# A minibinder on the helical face of Cmr5

The binder covered a mostly helical face of Cmr5, a CRISPR type III-B/RAMP module-associated protein from Caloramator. Leucines and isoleucines formed its middle, with lysines at one end and a glycine-rich loop at the other.

Target sequence: MDKKKLLKEAESMVSFVKRNQYSNFFDHILNLIEIAENSSEDETERKQKFLKLLSLLKDDKNISILGGGKQVKQGLKDFIENHIMVRKYSDYQIANPRLQNLSLTELKYVFGWARRLAGK

Starting binder, 72 residues: SKESTKEEIRRAKRAYQIAFEAYLLVENNPDITAEEAKKIIKEKAEGDDEKVRKLAIGIFVFLIKDDEEKKQ

In silico complex, binder last:
Amino acid sequence: MDKKKLLKEAESMVSFVKRNQYSNFFDHILNLIEIAENSSEDETERKQKFLKLLSLLKDDKNISILGGGKQVKQGLKDFIENHIMVRKYSDYQIANPRLQNLSLTELKYVFGWARRLAGK
Amino acid sequence: SKESTKEEIRRAKRAYQIAFEAYLLVENNPDITAEEAKKIIKEKAEGDDEKVRKLAIGIFVFLIKDDEEKKQ
Repeated sequence: MDKKKLLKEAESMVSFVKRNQYSNFFDHILNLIEIAENSSEDETERKQKFLKLLSLLKDDKNISILGGGKQVKQGLKDFIENHIMVRKYSDYQIANPRLQNLSLTELKYVFGWARRLAGK
Repeated sequence: SKESTKEEIRRAKRAYQIAFEAYLLVENNPDITAEEAKKIIKEKAEGDDEKVRKLAIGIFVFLIKDDEEKKQ
């Protein structure tokens, strides 16, 4: 695990949030990671489950369950679509080249730091 | 413009947990129908408010529909 690289990615995520005046939505992402981690012992399968759960939030009906305002819901949808770039092929993929090869453990580290750094 | 409250975050997580557990049950047990899984969701959510139950059912239906689209 290259923590310097991962911290730099967390800073990029916070920059996305601040540049667009979005809210700190990272608790929602970390909750989905926890659910996915508990779904299987295989880390590749866990990451697929996480990406499946995350991709549901691109749909307006599903994102409405999160509560909060537009800066939570639209921000999270925009983040998934345009920063992470979750794509569905035969399986789920991350199209962002800086993130695409990160394990779920590494993604948890990045999102955890993004939450802390975006916090008030 | 408002952040999700702590209660909203907890409610969403709970709804996702219940729905995803039911989804995995169907995925791993071919004899369990989607309707039986919805009944299980309602039972698991008996200690939760109506919003959690409704959200969990909606998430579950979406997860099942997403799998059906893969098969097509």

Binder helix 1 laid Y16 and F20 across target L32, I35 and L53, while helix 3 covered target L56 and I65 and brought aspartates up to K52 and K88. The binder's N-terminus ran beside the target's G67–G69 loop. All structures and outcomes here came from computational prediction, with nothing measured at the bench. Mutations are in the binder, and each mutant was compared with the baseline, the best design up to that point.

## 1. S4A

The verdict on S4A was neutral for predicted binding, and the baseline stood. The serine had hydrogen-bonded to target H28 and the L66 backbone, whereas alanine simply rested against G67. Those bonds were apparently dispensable.

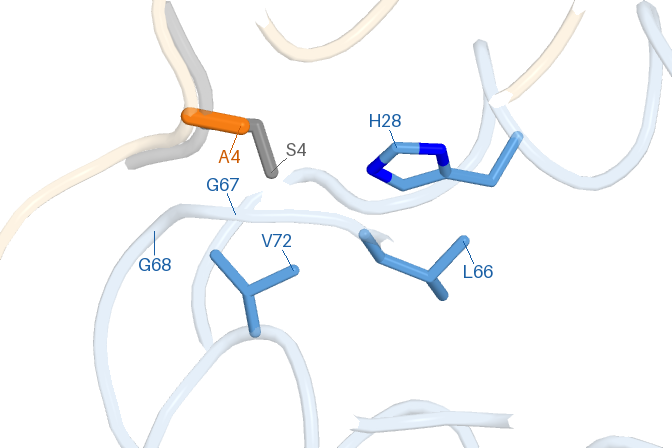
S4A beside target H28, L66 and G67, with the old side chain gray, the new one orange and target residues blue. In every panel, a dashed line is a polar contact in that particular model; the text follows the consensus of the predictions, so the two can differ.

## 2. E3G/K70S

The E3G/K70S mutant showed improved predicted binding and became the baseline. Position 3 only grazed the target either way. Binder K70 had lain against target K88, and serine hydrogen-bonded to it instead, while binder S1 gained contact with target Q71. Removing a positive charge beside a lysine plausibly helped, but neither mutation was tested alone.

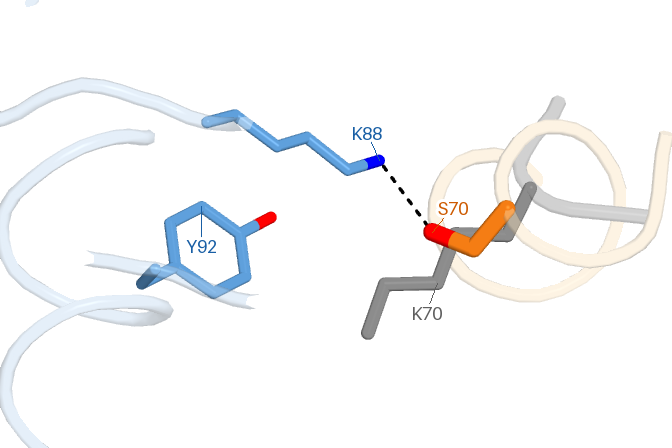
K70S with target K88 and Y92.

## 3. S1G/Q17R

S1G/Q17R had essentially no effect on modelled binding and was not kept. Glycine gave up the contact with target Q71, and binder E8 lost its bond to the G68 backbone. Arginine stayed on target I35 and added a salt bridge to E34, so gains and losses may have cancelled.

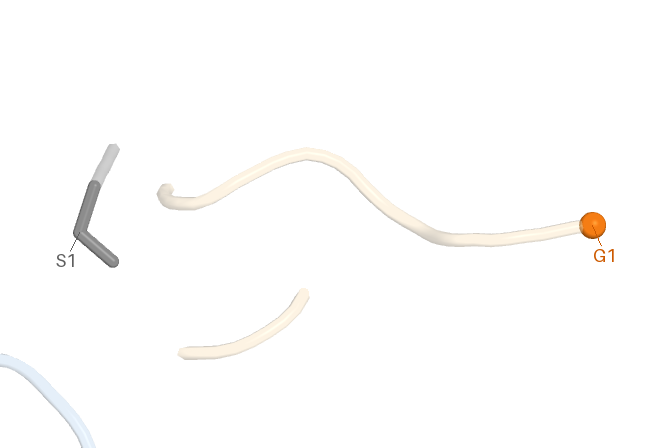
S1G, with the old binder laid onto the new pose and no target residue close enough to draw.

## 4. F62V/D66E

Carrying F62V/D66E, the binder was severely impaired in predicted binding. Valine no longer reached target L56 and D59. Glutamate lost the aspartate's links to target K52, K88 and Y92 and sat near the like charge of D59. Either change could have been responsible.

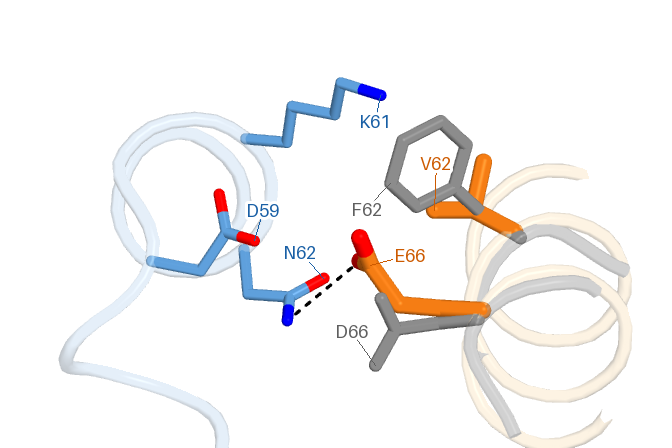
F62V/D66E near target D59, K61 and N62, with the old binder laid onto the new pose.

## 5. I9K/A12I

I9K/A12I was predicted to be strongly destabilizing for binding. I9 had rested on target D27 and H28, and A12 on L66. The mutant could not be placed reliably, so crowding by the larger residue at 12 is only a guess.

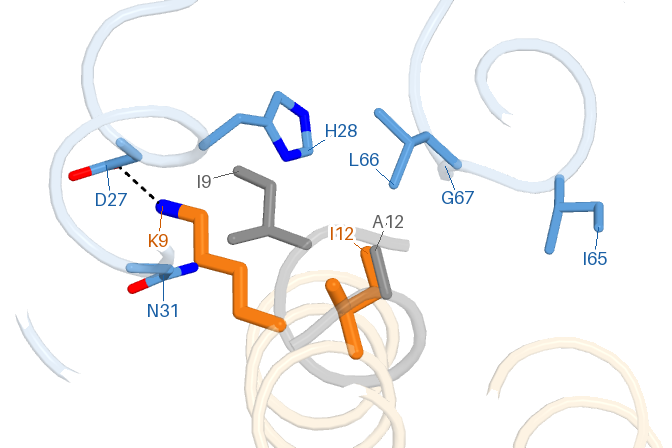
I9K/A12I near target D27, H28 and L66.

## 6. E8I/L55F

The E8I/L55F mutant showed reduced computed binding. Phenylalanine still lay on target I65. Isoleucine touched G67 and G68 but could not replace the glutamate's hydrogen bond to the G68 backbone, and binder S1 and S4 lost contacts too. I suspect a loosened grip on the loop, though the two mutations were not separated.

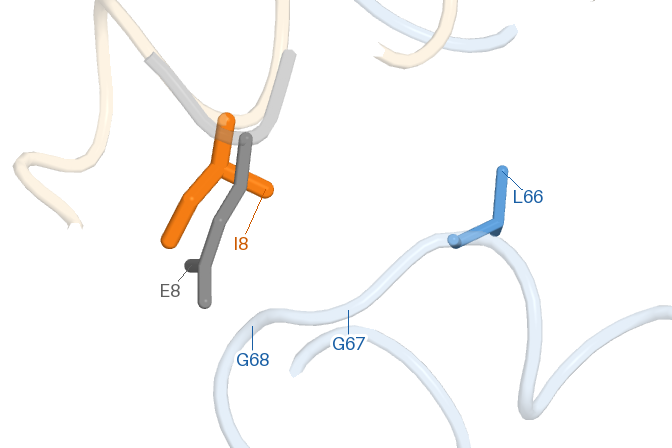
E8I against target L66, G67 and G68.

## 7. G58Q

The predicted effect of G58Q was neutral, and it was left behind. Glycine had made no lasting contact, and glutamine only brushed target I65. There seemed to be room here but little to gain.

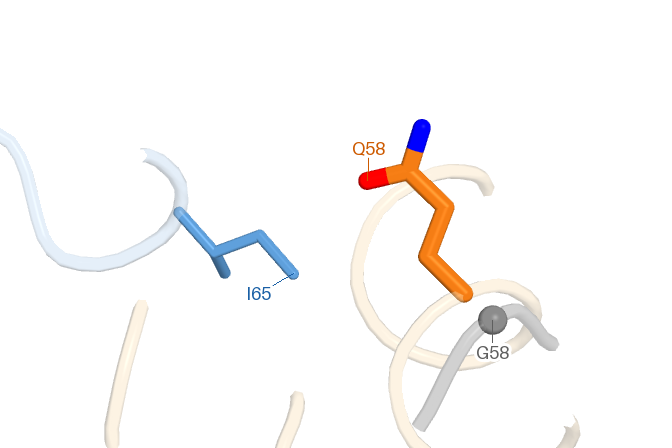
G58Q beside target I65.

## 8. E27R/D66P

With E27R/D66P, the binder was expected to bind far more weakly. Arginine turned a salt bridge with target K49 into a meeting of like charges. Proline touched K52 but lost the polar links to K52, K88 and Y92, and may have distorted helix 3. Both mutations removed an acid facing target lysines.

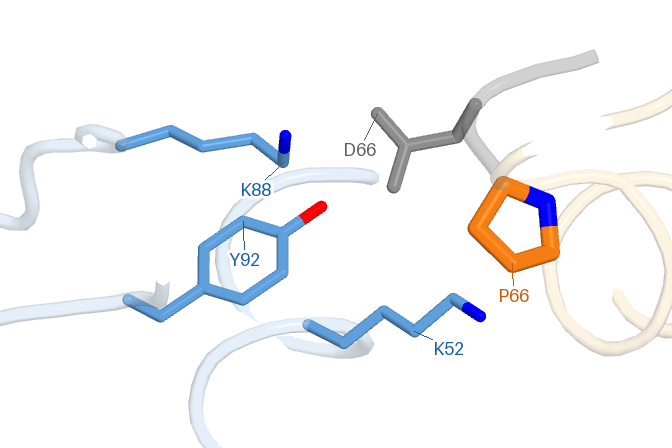
D66P with target K52, K88 and Y92.

## 9. F62Q

F62Q was neutral for modelled binding and was not adopted. Glutamine kept the contact with target L56 and touched N62 in place of D59, so an aromatic ring appeared unnecessary. Binder D66 lost its salt bridges without evident cost, which cautions against leaning on them to explain the earlier losses.

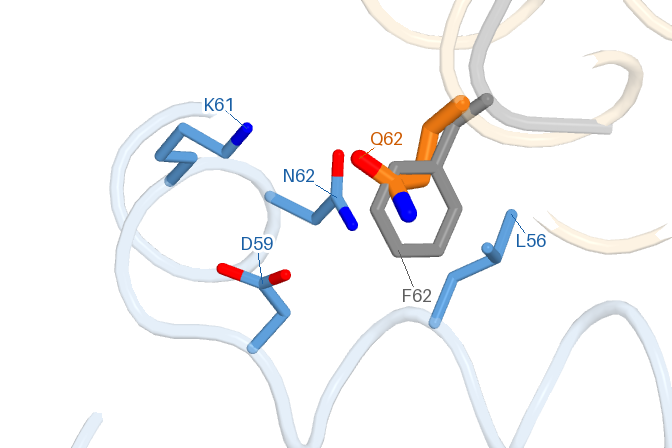
F62Q among target L56, D59, K61 and N62.

## 10. A12E

The A12E mutant showed sharply reduced predicted binding. Glutamate stayed on target L66 and even added hydrogen bonds to H28 and the G67 backbone, but binder S4 lost its bond to L66 and Y16 left target L57. A larger, charged group in this close space probably cost more than the new bonds repaid.

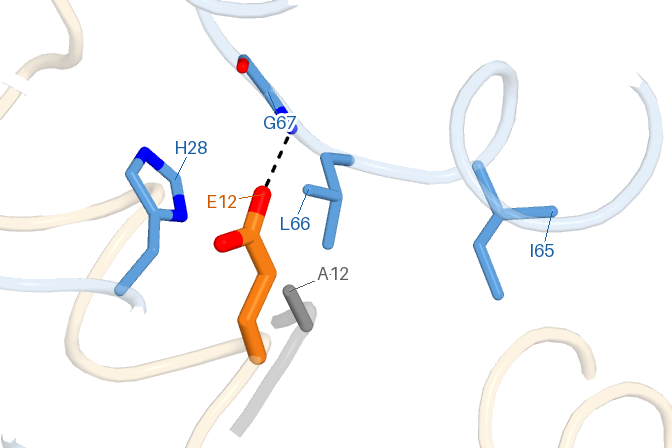
A12E among target H28, I65, L66 and G67.

## 11. S4Q/F62V

The computed effect of S4Q/F62V was strongly unfavorable. Glutamine lost the serine's hydrogen bonds, valine lost target L56 and D59, and the binder shifted, taking E8 off the glycine loop. Both F62V mutants had now fared badly, suggesting that valine was too short, although it was never tried alone.

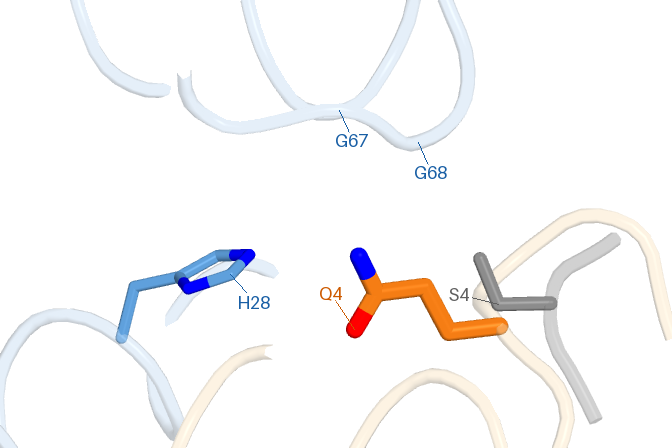
S4Q near target H28, G67 and G68, with the old binder laid onto the new pose.

## 12. K2E/K13L

Carrying K2E/K13L, the binder lost much of its predicted binding. Position 2 traded its backbone bond with target G69 for one to S23. Leucine at 13 lay on target N31 and I35 but forfeited the salt bridge to E34. The rearranged N-terminus and the missing charge pair were both plausible causes.

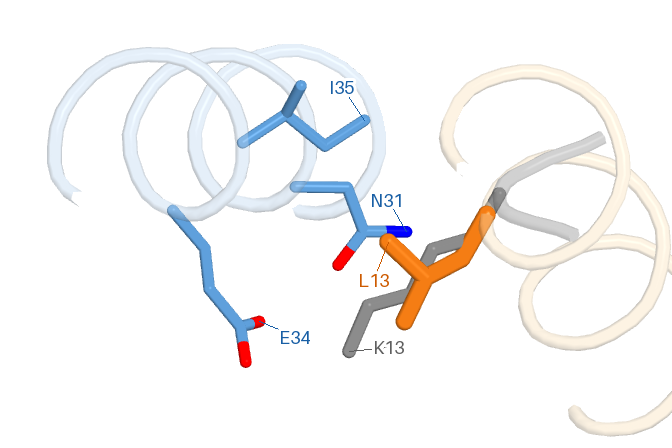
K13L with target N31, E34 and I35.

## 13. K2R

K2R was predicted to stabilize binding and joined E3G/K70S in the baseline. Arginine kept the same backbone bond to target G69, while binder Y16 gained a hydrogen bond to target N62. With no new contact from the arginine itself, the reason for the gain was unclear.

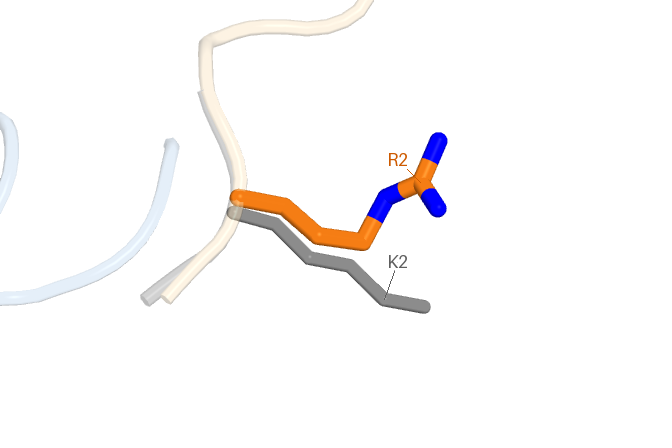
K2R, with no target residue close enough to draw.

## 14. L55E

The L55E mutant showed greatly reduced modelled binding. Leucine had covered target I65, whereas glutamate found no stable partner. The binder shifted, bringing Y16 onto target H28, N31 and L66 and detaching S1. A charge was evidently a poor match for this hydrophobic spot.

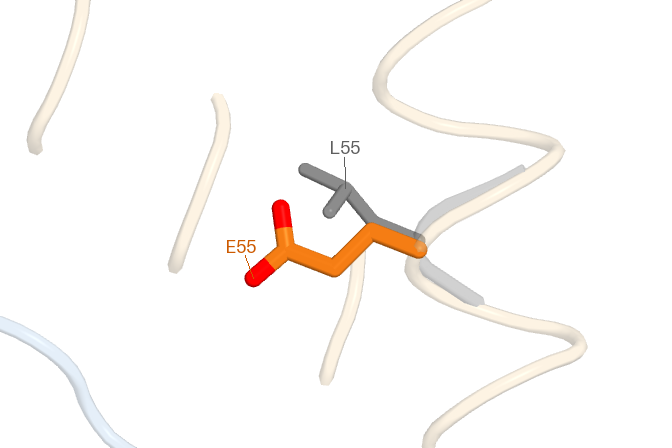
L55E, with the old binder laid onto the new pose and no target residue close enough to draw.

## 15. F62Q

On the K2R baseline, F62Q was again neutral in the prediction and was not kept. Glutamine let go of target D59, K61 and N62 but held L56. That contact, retained in both glutamine mutants and lost in both valine mutants, may be the one that mattered.

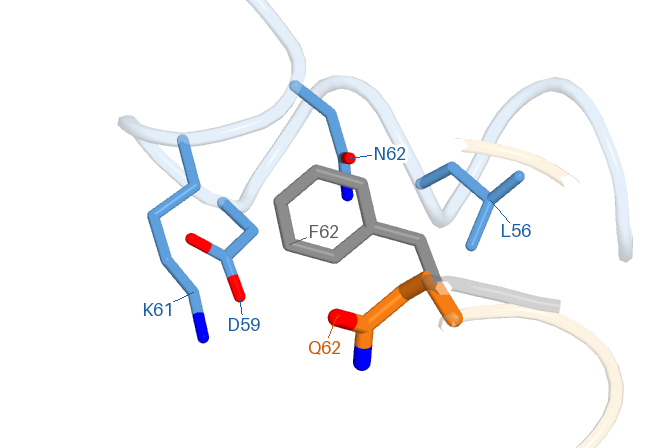
F62Q with target L56, D59, K61 and N62.

## 16. R2D/S4P

With R2D/S4P, the binder was impaired in predicted binding. Aspartate moved the backbone bond from target G69 to S23, as glutamate had. Proline touched target V72 but lost the bonds to N24, H28 and L66, and binder S1 came away. An acid at 2 seemed to redirect the N-terminus, though proline may have shared the cost.

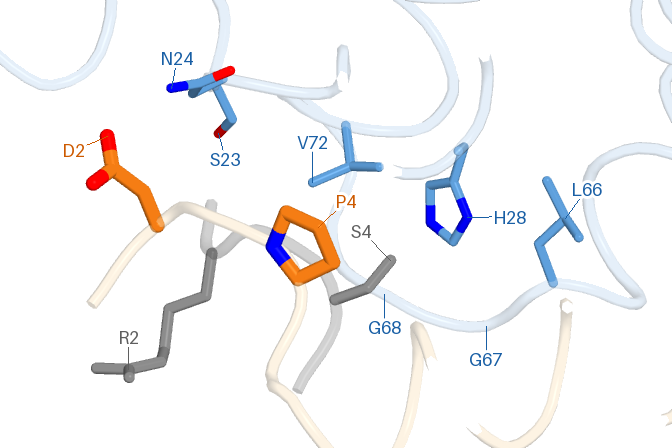
R2D/S4P near target S23, N24, H28 and V72.

## 17. E8D

The verdict on E8D was neutral for computed binding, so the baseline stayed. The shorter acid still touched target G67 and bonded to the G68 backbone. Binder Y16 lost its bond to target N62 amid other small rearrangements, with no net penalty.

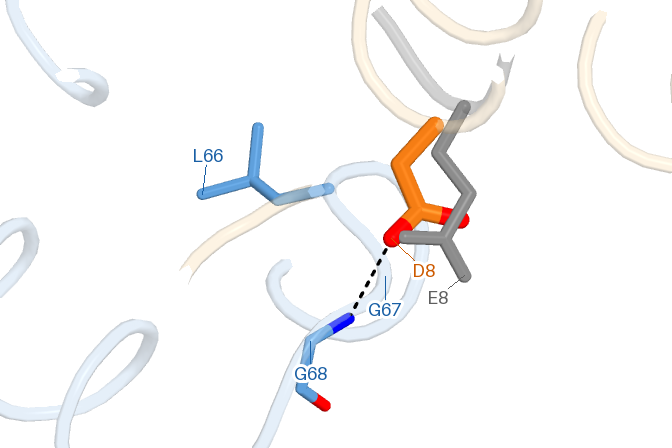
E8D against target L66, G67 and G68.

## 18. Y23P

The Y23P mutant showed much weaker predicted binding. Tyrosine had lain along target K52; proline made no lasting contact, and binder S1 lost its hold. Proline lacks the amide hydrogen a helix needs, so damage to helix 1 may have mattered as much as the missing ring.

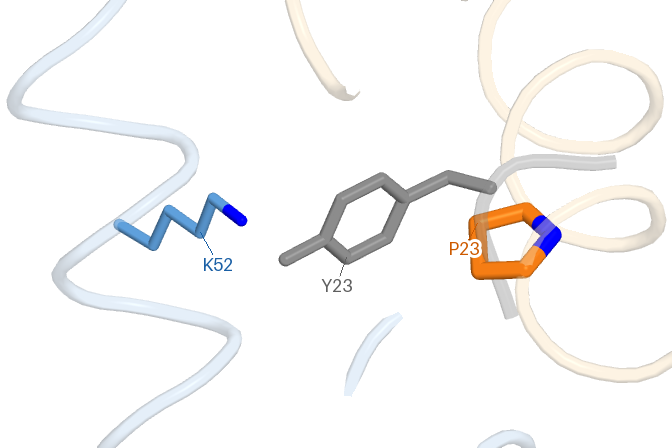
Y23P beside target K52.

## 19. E7K

The expected effect of E7K on binding was neutral, and it was not retained. Neither side chain engaged the target, which probably explains why reversing the charge was tolerated. Binder F62 did lose contact with target L56, so even that contact was not indispensable.

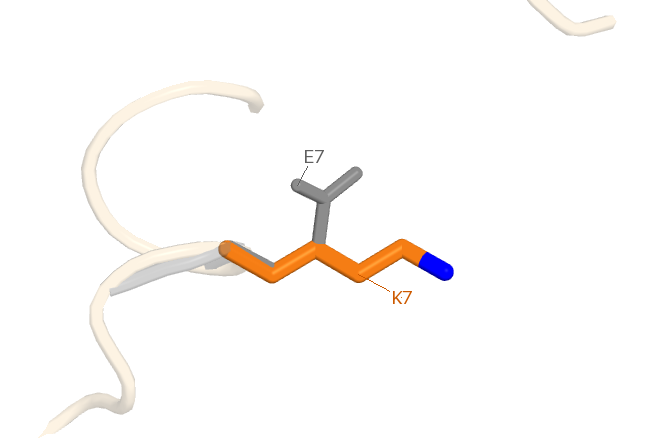
E7K, with no target residue close enough to draw.

## What this surface favors

The best design carried K2R/E3G/K70S. Its interface was modelled with confidence, and it was predicted to bind far better than the start.

Final binder: SRGSTKEEIRRAKRAYQIAFEAYLLVENNPDITAEEAKKIIKEKAEGDDEKVRKLAIGIFVFLIKDDEESKQ

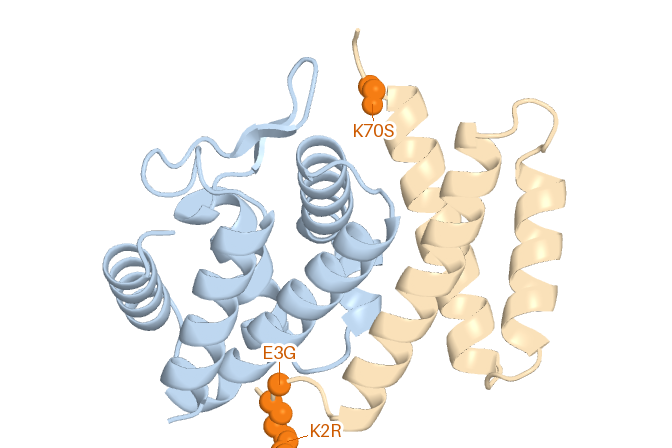
The final complex, with the target pale blue, the binder pale orange and side chains that differ from the start as orange spheres.

The predictions favor a hydrophobic center. Binder Y16 and F20 covered target L32, I35 and L53, and I59 and L63 met I65 and L56, although none of these binder residues was varied. Position 55 appears to need a nonpolar side chain against target I65. Position 62 accepted phenylalanine or glutamine, both longer than valine, and position 12 is best left small.

Around that center, the predictions favor complementary charge: binder E27, D66 and D67 facing target K49, K52 and K88, K13 facing target E34, and perhaps a neutral serine at 70. Near the glycine loop they favor arginine at 2 and either acid at 8, while 4 can be serine or alanine.

The clearest things to avoid are glutamate at 12 or 55 and proline at 23. Acids at 2, valine at 62 and replacements for D66 also look risky, but each was seen only alongside another mutation.